Q: A threonine on an exposed helix sits in the middle of the site this nanobody is modelled against. The target is a KipI family sensor histidine kinase inhibitor from Cocleimonas, or possibly one domain of it.

The target sequence is: MKVVSVSENTVVVLFEQKISQQVAAQVLKLKQLIDAELADYVIDIVPSYASIHLSFNLRKINHQGFVDKLETITDIVLNAAEDDTHDGQQKLIEIPVYYGEEVGLDLHEMTESTGLSIEQIIQMHHQKTYRVFALGFSPGFAFLGSVDQPIAVPRKETPRLSVPKGSLGIAGEQTAIYPFDSPGGWNIIGRTPMNLVDYNQHPPCEFEVGDSIKFNPISKQAYLDLGGEF

The starting nanobody is: QVQLVESGGGLVQAGGSLRLSCAASGSTLIFKRMGWYRQAPGKQRDFLAVINSSGFAVYADSVKGRFTISRDNAKNTAYLQMNSLKVEDTAVYYCAARYEGLRKFQYWGQGTQVTVSS

Backbone model:
């Protein structure tokens, strides 16, 4: 873990640059401590899978003063005992997903690349609880890990021009839901009828780094009853 | 050879107070960070508090408002004032310290027992 100065009012905390539960736990712990202890100085905090970008208020604290306080906090994370994940703001979010071939656009192709049946792919995906290890720039786009190796297919070489809102995808060891219609190269295996973003609330999306995500398979009829579209 | 020695532990009734001290010997430099940890039998070591050389301190949620870390840079000594003690505070309490340039605590004390009885 290293604190890197980017500008007079901006620093980055760099963790070990890998997707791991250990690194994800460190990012979460450090973000929680910054929110609790440095909130009065921080303008913006942007966590990723192995980094935290921070901007801070120069009217309240100079660069060296902020770095000294921040490094006092990073010492806590570096000297923590193995995996002491306490009750933070971690929560379990359950997401209904229809895994039908009408919306799981790449399920059939994945049977060829993995050698698994559609049913096996679906079971392997939803039986596991995932963790938010990073947030995208778009509200509601959360990077989840880790997908089990047998279904951890690489992203498509040629992305789709339009991935429908609510589409659930796999790209390597990552899984995520597209919160809006957008271009994308993830392998699409299902769709949620759930709206992940509501601009009428604050925050507009409930995902936070460190949250646990469980995907609950639903029937075609349940998907349609919840307002799902094809 | 730097050694950290904790003192001030012992038996106290619930609701009471104790003040722990951590004296450093063999050090000619001021520690960049000093901290307090505790470990109950069969449990992992818990973080309690850390303080930098300027007096900025951070506490675990479980002890905020009850415990206060302080330090005397001239004596290279850390203190932990523990108020409103609970039976759950029973543990071995460890002092830790590091110099600048390192990210992990280099030096740990042998620990002092604190026992809180009802």
């Amino acid at each position: 873990m290293k604190v890197v100065s980017v500008s007079e009012n901006t620093v980055v905390v760099l963790f070990e640059q890998k997707i791991s539960q250990q690194v994800a736990a460190q990012v979460l712990k450090l973000k929680q401590l910054i929110d609790a202890e440095l909130a009065d100085y921080v303008i913006d905090i942007v966590p990723s899978y192995a980094s935290i970008h921070l901007s801070f208020n120069l009217r309240k604290i100079n660069h060296q003063g902020f770095v000294d306080k921040l490094e006092t906090i990073t010492d806590i994370v570096l000297n923590a005992a193995e995996d002491d994940t306490h009750d933070g703001q971690q929560k379990l979010i359950e997401i209904p997903v229809y895994y039908g071939e009408e919306v799981g656009l790449d399920l059939h192709e994945m049977t060829e690349s993995t050698g698994l049946s559609i049913e096996q792919i679906i079971q392997m995906h939803h039986q596991k609880t995932y963790r938010v290890f990073a947030l995208g720039f778009s509200p509601g786009f959360a990077f989840l890990g880790s997908v089990d190796q047998p279904i951890a297919v690489p992203r498509k070489e040629t992305p789709r021009l339009s991935v429908p809102k609510g589409s659930l995808g796999i790209a390597g060891e990552q899984t995520a839901i597209y919160p809006f219609d957008s271009p994308g190269g993830w392998n699409i295996i299902g769709r949620t009828p759930m709206n992940l973003v509501d601009y009428n609330q604050h925050p507009p999306c409930e995902f936070e780094v460190g949250d646990s995500i469980k995907f609950n398979p639903i029937s075609k009829q349940a998907y349609l009853d919840l307002g799902g579209e094809f | 050879q730097v050694q950290l020695v904790e003192s001030g532990g012992g038996l106290v009734q619930a609701g009471g107070s104790l003040r722990l001290s951590c004296a450093a010997s063999g050090s000619t430099l001021i520690f960049k960070r000093m901290g307090w940890y505790r470990q109950a039998p069969g449990k992992q070591r818990d973080f309690l508090a850390v303080i930098n050389s300027s007096g900025f301190a951070v506490y675990a949620d479980s002890v905020k408002g009850r415990f206060t870390i302080s330090r005397d840079n001239a004596k290279n000594t850390a203190y932990l004032q523990m108020n409103s003690l609970k039976v759950e505070d029973t543990a071995v309490y460890y002092c830790a310290a590091r110099y600048e340039g390192l990210r992990k605590f280099q030096y740990w004390g042998q620990g002092t027992q604190v026992t809180v009885s009802s």

How do the two meet?

A: That threonine is the target's T72, and the binder's R33, V50, N52 and F56 gather around it. Nearby, the target offers acidic D68 and D75 and hydrophobic I76. Numbering runs straight along each chain, without an antibody scheme. All structures and binding effects here are computed predictions, not laboratory measurements.

Q: The binder's N52, in CDR2, hydrogen-bonds to the target's D68 and rests against T72. Is N52->H favourable or unfavourable for binding?

A: Neither; it looks neutral in the prediction, so the starting design remains the current lead. Histidine touches D68 and T72 without the hydrogen bond, and the binder shifts. Its K32 and R33 lose their salt bridges to D68, while its V58 reaches the target's I73 and its L102 reaches M1 and K2. The gains and losses may roughly cancel.

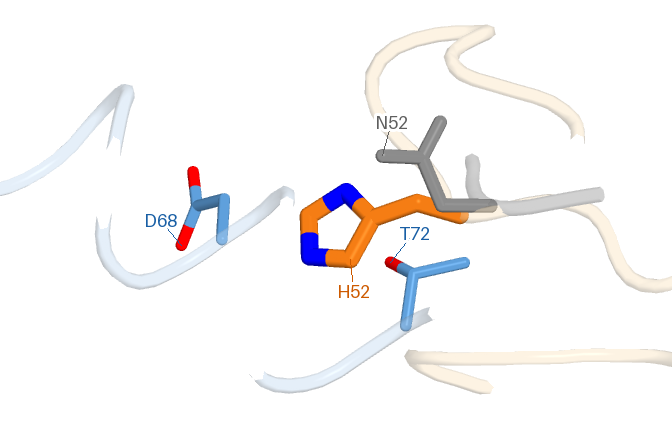
N52->H beside the target's D68 and T72, with the old side chain gray, the new one orange and target residues blue. In every panel, a dashed line is a polar contact in that particular model; the text counts only contacts that most of the models share.

Q: Is N52->T, replacing the same partner of D68, likely to make the binder stickier?

A: No, it is predicted to be far less sticky, and the mutation is dropped. The mutant has no reliable placement on the target, so there are no contacts to read. Threonine is shorter than asparagine or histidine and branches next to the backbone, which may fit poorly here.

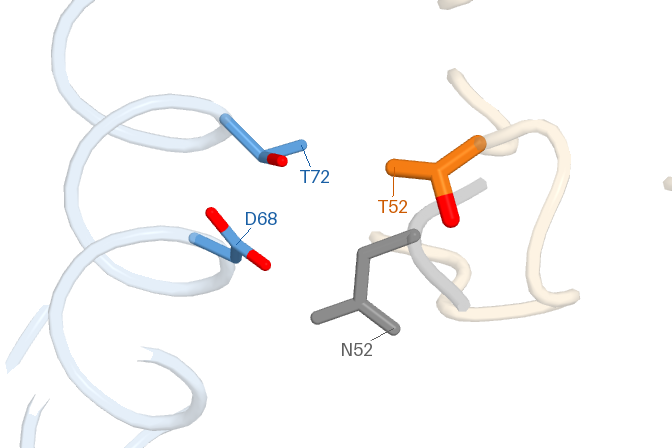
N52->T with the target's D68 and T72.

Q: The binder's V50, also in CDR2, lies against the target's T72 and I76. Any binding benefit from V50->H?

A: No predicted benefit and no harm, so valine stays. Histidine hydrogen-bonds to the backbone of T72 and touches D75 and I76. The new bond may only just repay the cost of taking a polar ring out of water.

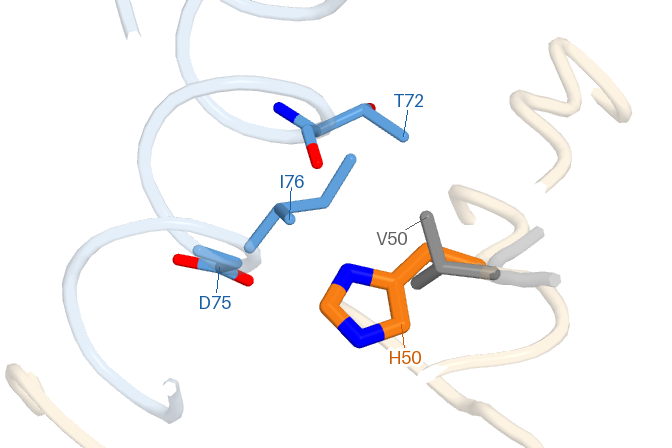
V50->H with the target's T72, D75 and I76.

Q: Further along CDR2, F56 leans on the target's K69 and T72. What's the effect of F56->W on binding?

A: Positive, and by a large predicted margin. This mutant becomes the current lead. Tryptophan keeps those contacts and extends to the target's E37, L38 and I73. Its larger ring system probably covers a hydrophobic patch that phenylalanine leaves open.

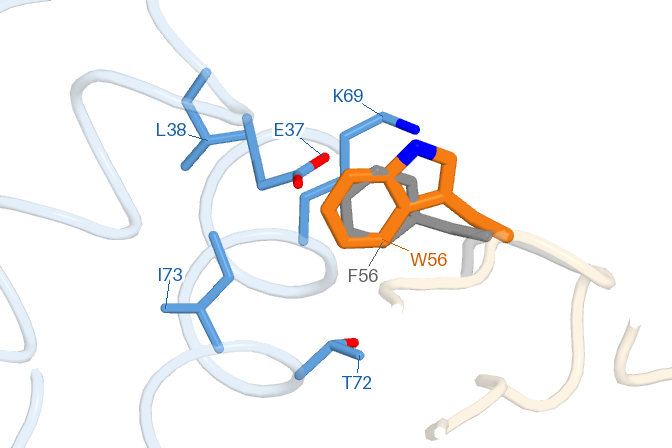
F56->W among the target's E37, L38, K69, T72 and I73.

Q: In that lead, R33 of CDR1 forms salt bridges with the target's D68 and D75, and hydrogen-bonds to T72 and the backbone of D68. Is R33->L favourable or unfavourable?

A: Unfavourable for predicted binding, so it isn't kept. Leucine lies against T72 and D75 but makes none of those polar bonds. The binder's N52 switches its hydrogen bond from D68 to T72, and its R103 leaves the target's L78. A greasy side chain probably makes a poor neighbour for the charge on D75.

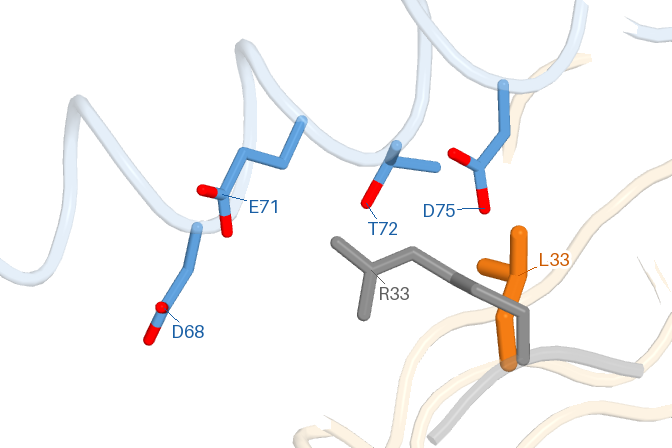
R33->L with the target's D68, E71, T72 and D75.

Q: The current lead's N52 still hydrogen-bonds to the target's D68. Is N52->R likely to make the binder stickier?

A: No, it is expected to be much less sticky, and asparagine stays. No dependable bound arrangement emerges. Arginine could in principle pair with D68, but it may be too long for the space. Taken with threonine and histidine, this suggests that shape matters more here than charge.

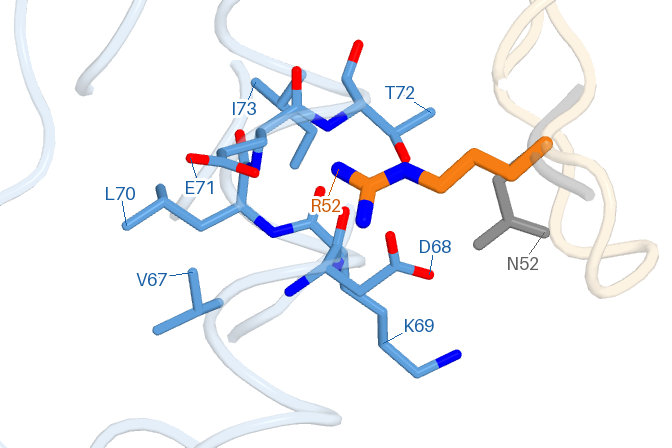
N52->R laid onto the earlier design's pose, beside the target's V67 through I73.

Q: In CDR3, R103 hydrogen-bonds to the backbone of the target's M1 and rests on L78. Any binding benefit from R103->V?

A: None. It's a predicted liability, and the current lead stands. Valine keeps the L78 contact, and the binder's Q44 now meets the target's D83, but the bond to M1 is gone. Losing that bond is a plausible cause.

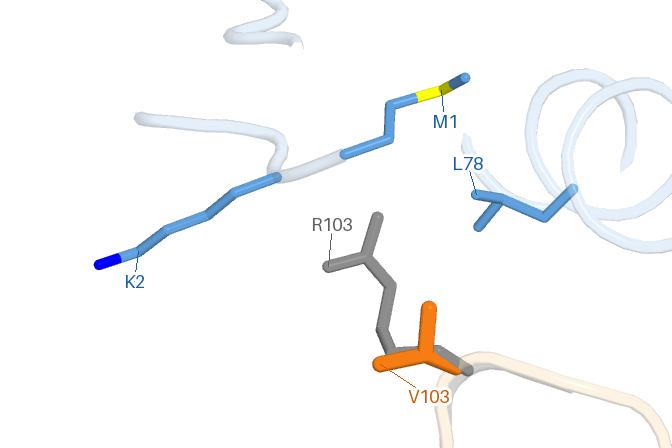
R103->V with the target's M1, K2 and L78.

Q: R103->K puts a different positive side chain next to the target's M1 and L78. What's its effect on binding?

A: Negative in the prediction, so arginine is retained. Lysine only grazes the target's M1, D75, L78 and N79. Charge alone seems insufficient: both lysine and valine lack the flat guanidinium tip that probably lets arginine reach M1 in this lead.

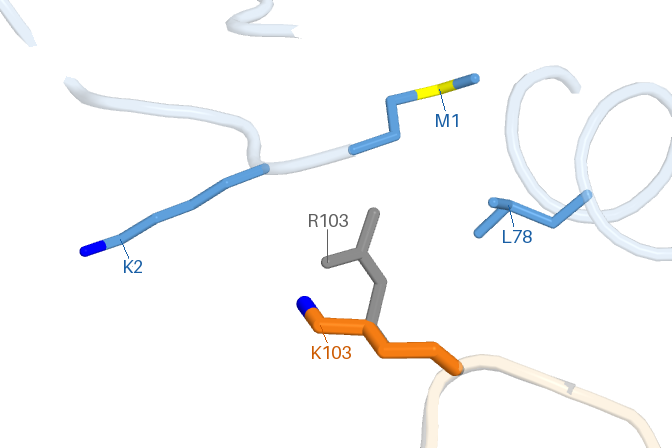
R103->K with the target's M1, K2 and L78.

Q: The binder's W56 spans the target's E37, L38, K69, T72 and I73. Is W56->E favourable or unfavourable?

A: Strongly unfavourable as computed, and tryptophan stays. The mutant cannot be placed with any confidence. Although glutamate might pair with K69, it gives up the broad ring and would probably bring a negative charge close to E37 and the hydrophobic L38 and I73.

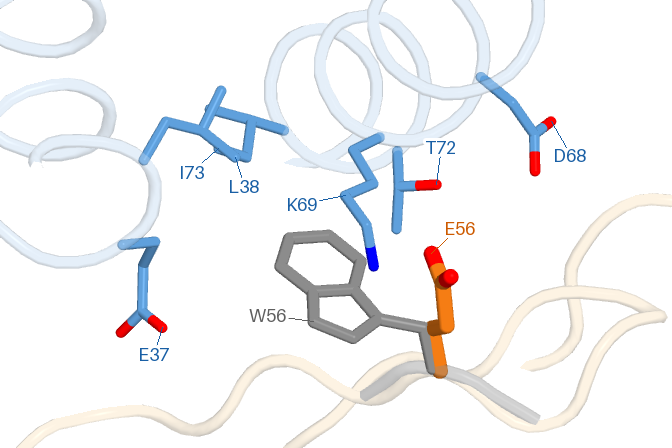
W56->E laid onto the earlier design's pose, with the target's E37, L38, D68, K69, T72 and I73.

Q: Nearby in CDR2, V58 touches the target's E37 and I76. Is V58->L likely to make the binder stickier?

A: No, far less sticky by prediction, so it is set aside. Leucine keeps those contacts and adds the target's T72 and I73, while the binder's W56 loses touch with E37. Crowding of the tryptophan is possible, but the contacts alone don't explain so large a drop.

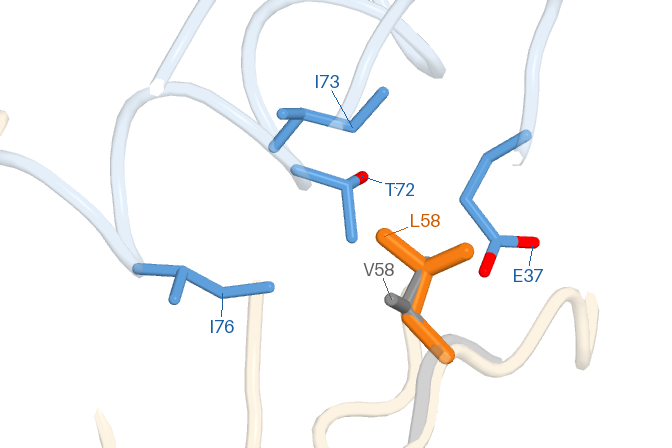
V58->L with the target's E37, T72, I73 and I76.

Q: Back in CDR1, R33 bonds to the target's D68, T72 and D75. Any binding benefit from R33->Y?

A: None. It's modelled as a serious liability, and the current lead is unchanged. There is no trustworthy picture of the complex, so the reason is a guess: a rigid aromatic ring may not fit against the helix where flexible arginine does.

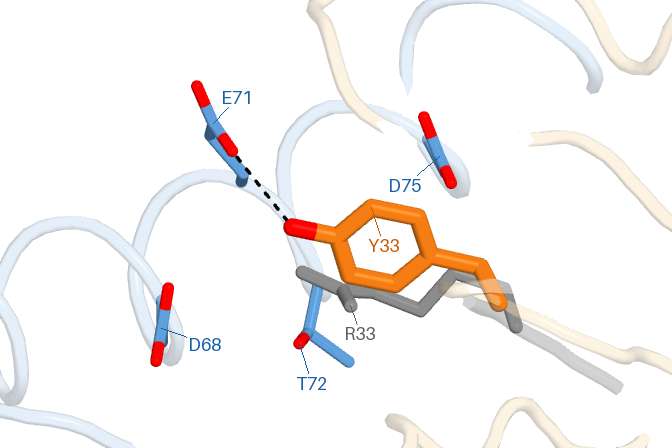
R33->Y with the target's D68, E71, T72 and D75.

Q: W56->D replaces the binder's ring over the target's L38, I73 and their neighbours. What's the effect on binding?

A: Negative, with a large predicted loss, so W56 is kept. Again the binder finds no convincing position. Aspartate and glutamate both fare badly while tryptophan beats phenylalanine, which suggests that this patch rewards a broad aromatic surface.

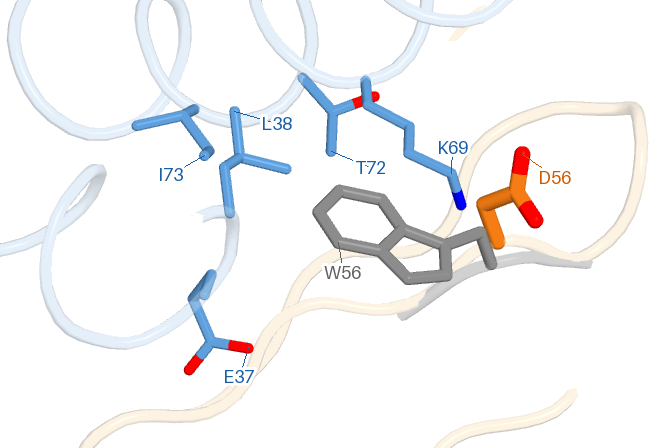
W56->D with the target's E37, L38, K69, T72 and I73.

Q: R33->S changes the binder's arginine that bridges the target's D68 and D75 and bonds to T72. Favourable or unfavourable?

A: Strongly favourable for predicted binding. This mutant, which also carries W56, becomes the current lead. Serine hydrogen-bonds to D75. The binder's N52 moves its hydrogen bond from D68 to T72 and settles against it, and its F105 comes to lie on D75. Its R103 lets go of the target's M1 and L78, so those contacts appear dispensable in this setting.

A small polar residue may let the binder sit more snugly while still giving D75 a partner. Leucine offers no such partner, and tyrosine carries its hydroxyl on a bulky ring. The N52 switch is unlikely to be the whole reason, since it also happens with leucine.

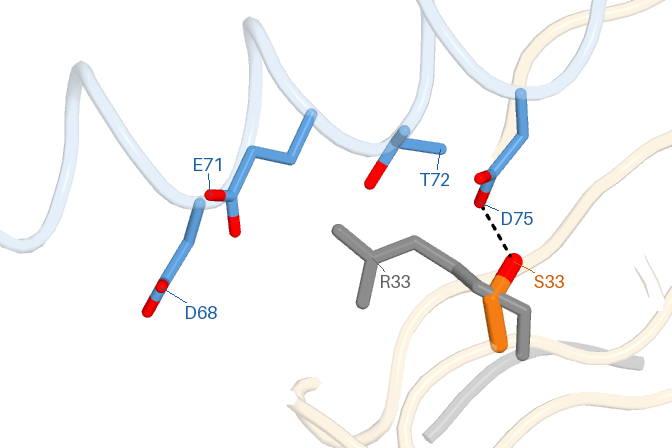
R33->S with the target's D68, E71, T72 and D75.

Q: In CDR3, K104 only brushes the target's L78 and N79. Is K104->P likely to make the binder stickier?

A: Yes, it is predicted to be stickier, and the mutation joins the current lead. Proline's contact with L78 and N79 is just as faint, but the binder's framework residue Y37 now rests on N79. Proline restricts the backbone and may hold the loop in a useful shape, though its own contacts don't account for the gain.

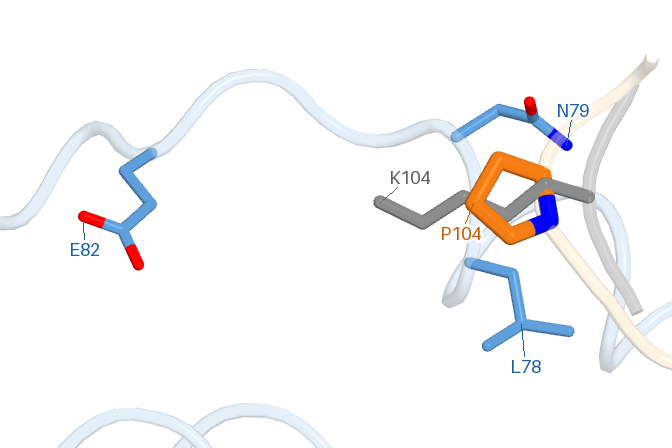
K104->P with the target's L78, N79 and E82.

Q: Which design comes out best overall?

A: The one carrying R33->S/F56->W/K104->P. It is predicted to bind far better than the starting nanobody, and its interface is modelled with confidence.

Its sequence is: QVQLVESGGGLVQAGGSLRLSCAASGSTLIFKSMGWYRQAPGKQRDFLAVINSSGWAVYADSVKGRFTISRDNAKNTAYLQMNSLKVEDTAVYYCAARYEGLRPFQYWGQGTQVTVSS

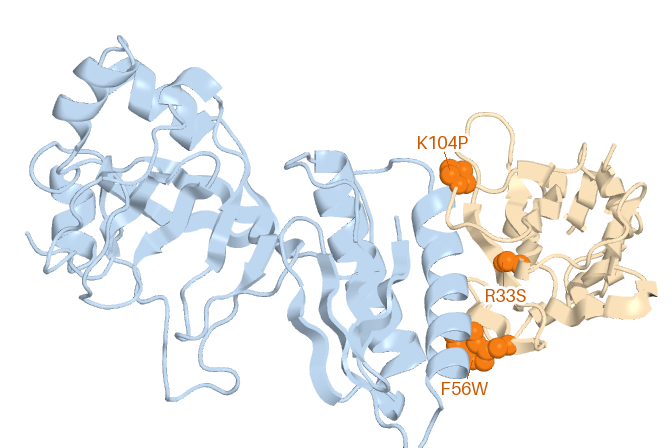
The whole final complex, with the target pale blue, the binder pale orange and the side chains from R33->S/F56->W/K104->P as orange spheres.

Q: So what does this target want from a binder?

A: The predictions favour a close fit along the helix bearing the target's T72, D75, I76 and N79. In the binder, that means a large aromatic at 56 to cover the target's L38 and I73, a small polar residue at 33 to bond with D75, and a medium-sized polar one at 52, asparagine or histidine, against T72. The binder's F47, V50 and V58 surround the target's I76, with histidine tolerated at 50, and proline is preferred to lysine at 104.

Around that core, the binder's R98 and K64 form salt bridges with the target's D75 and E37 respectively, and its Y37, R45 and F105 meet N79, although no mutant tests those residues. Arginine at 103 beats valine and lysine, but that comparison comes from a lead that still has R33.

The predictions argue against giving the binder an acid at 56, leucine at 58, threonine or arginine at 52, or leucine or tyrosine at 33. They favour side chains sized to their place on the helix, even when that means giving up salt bridges.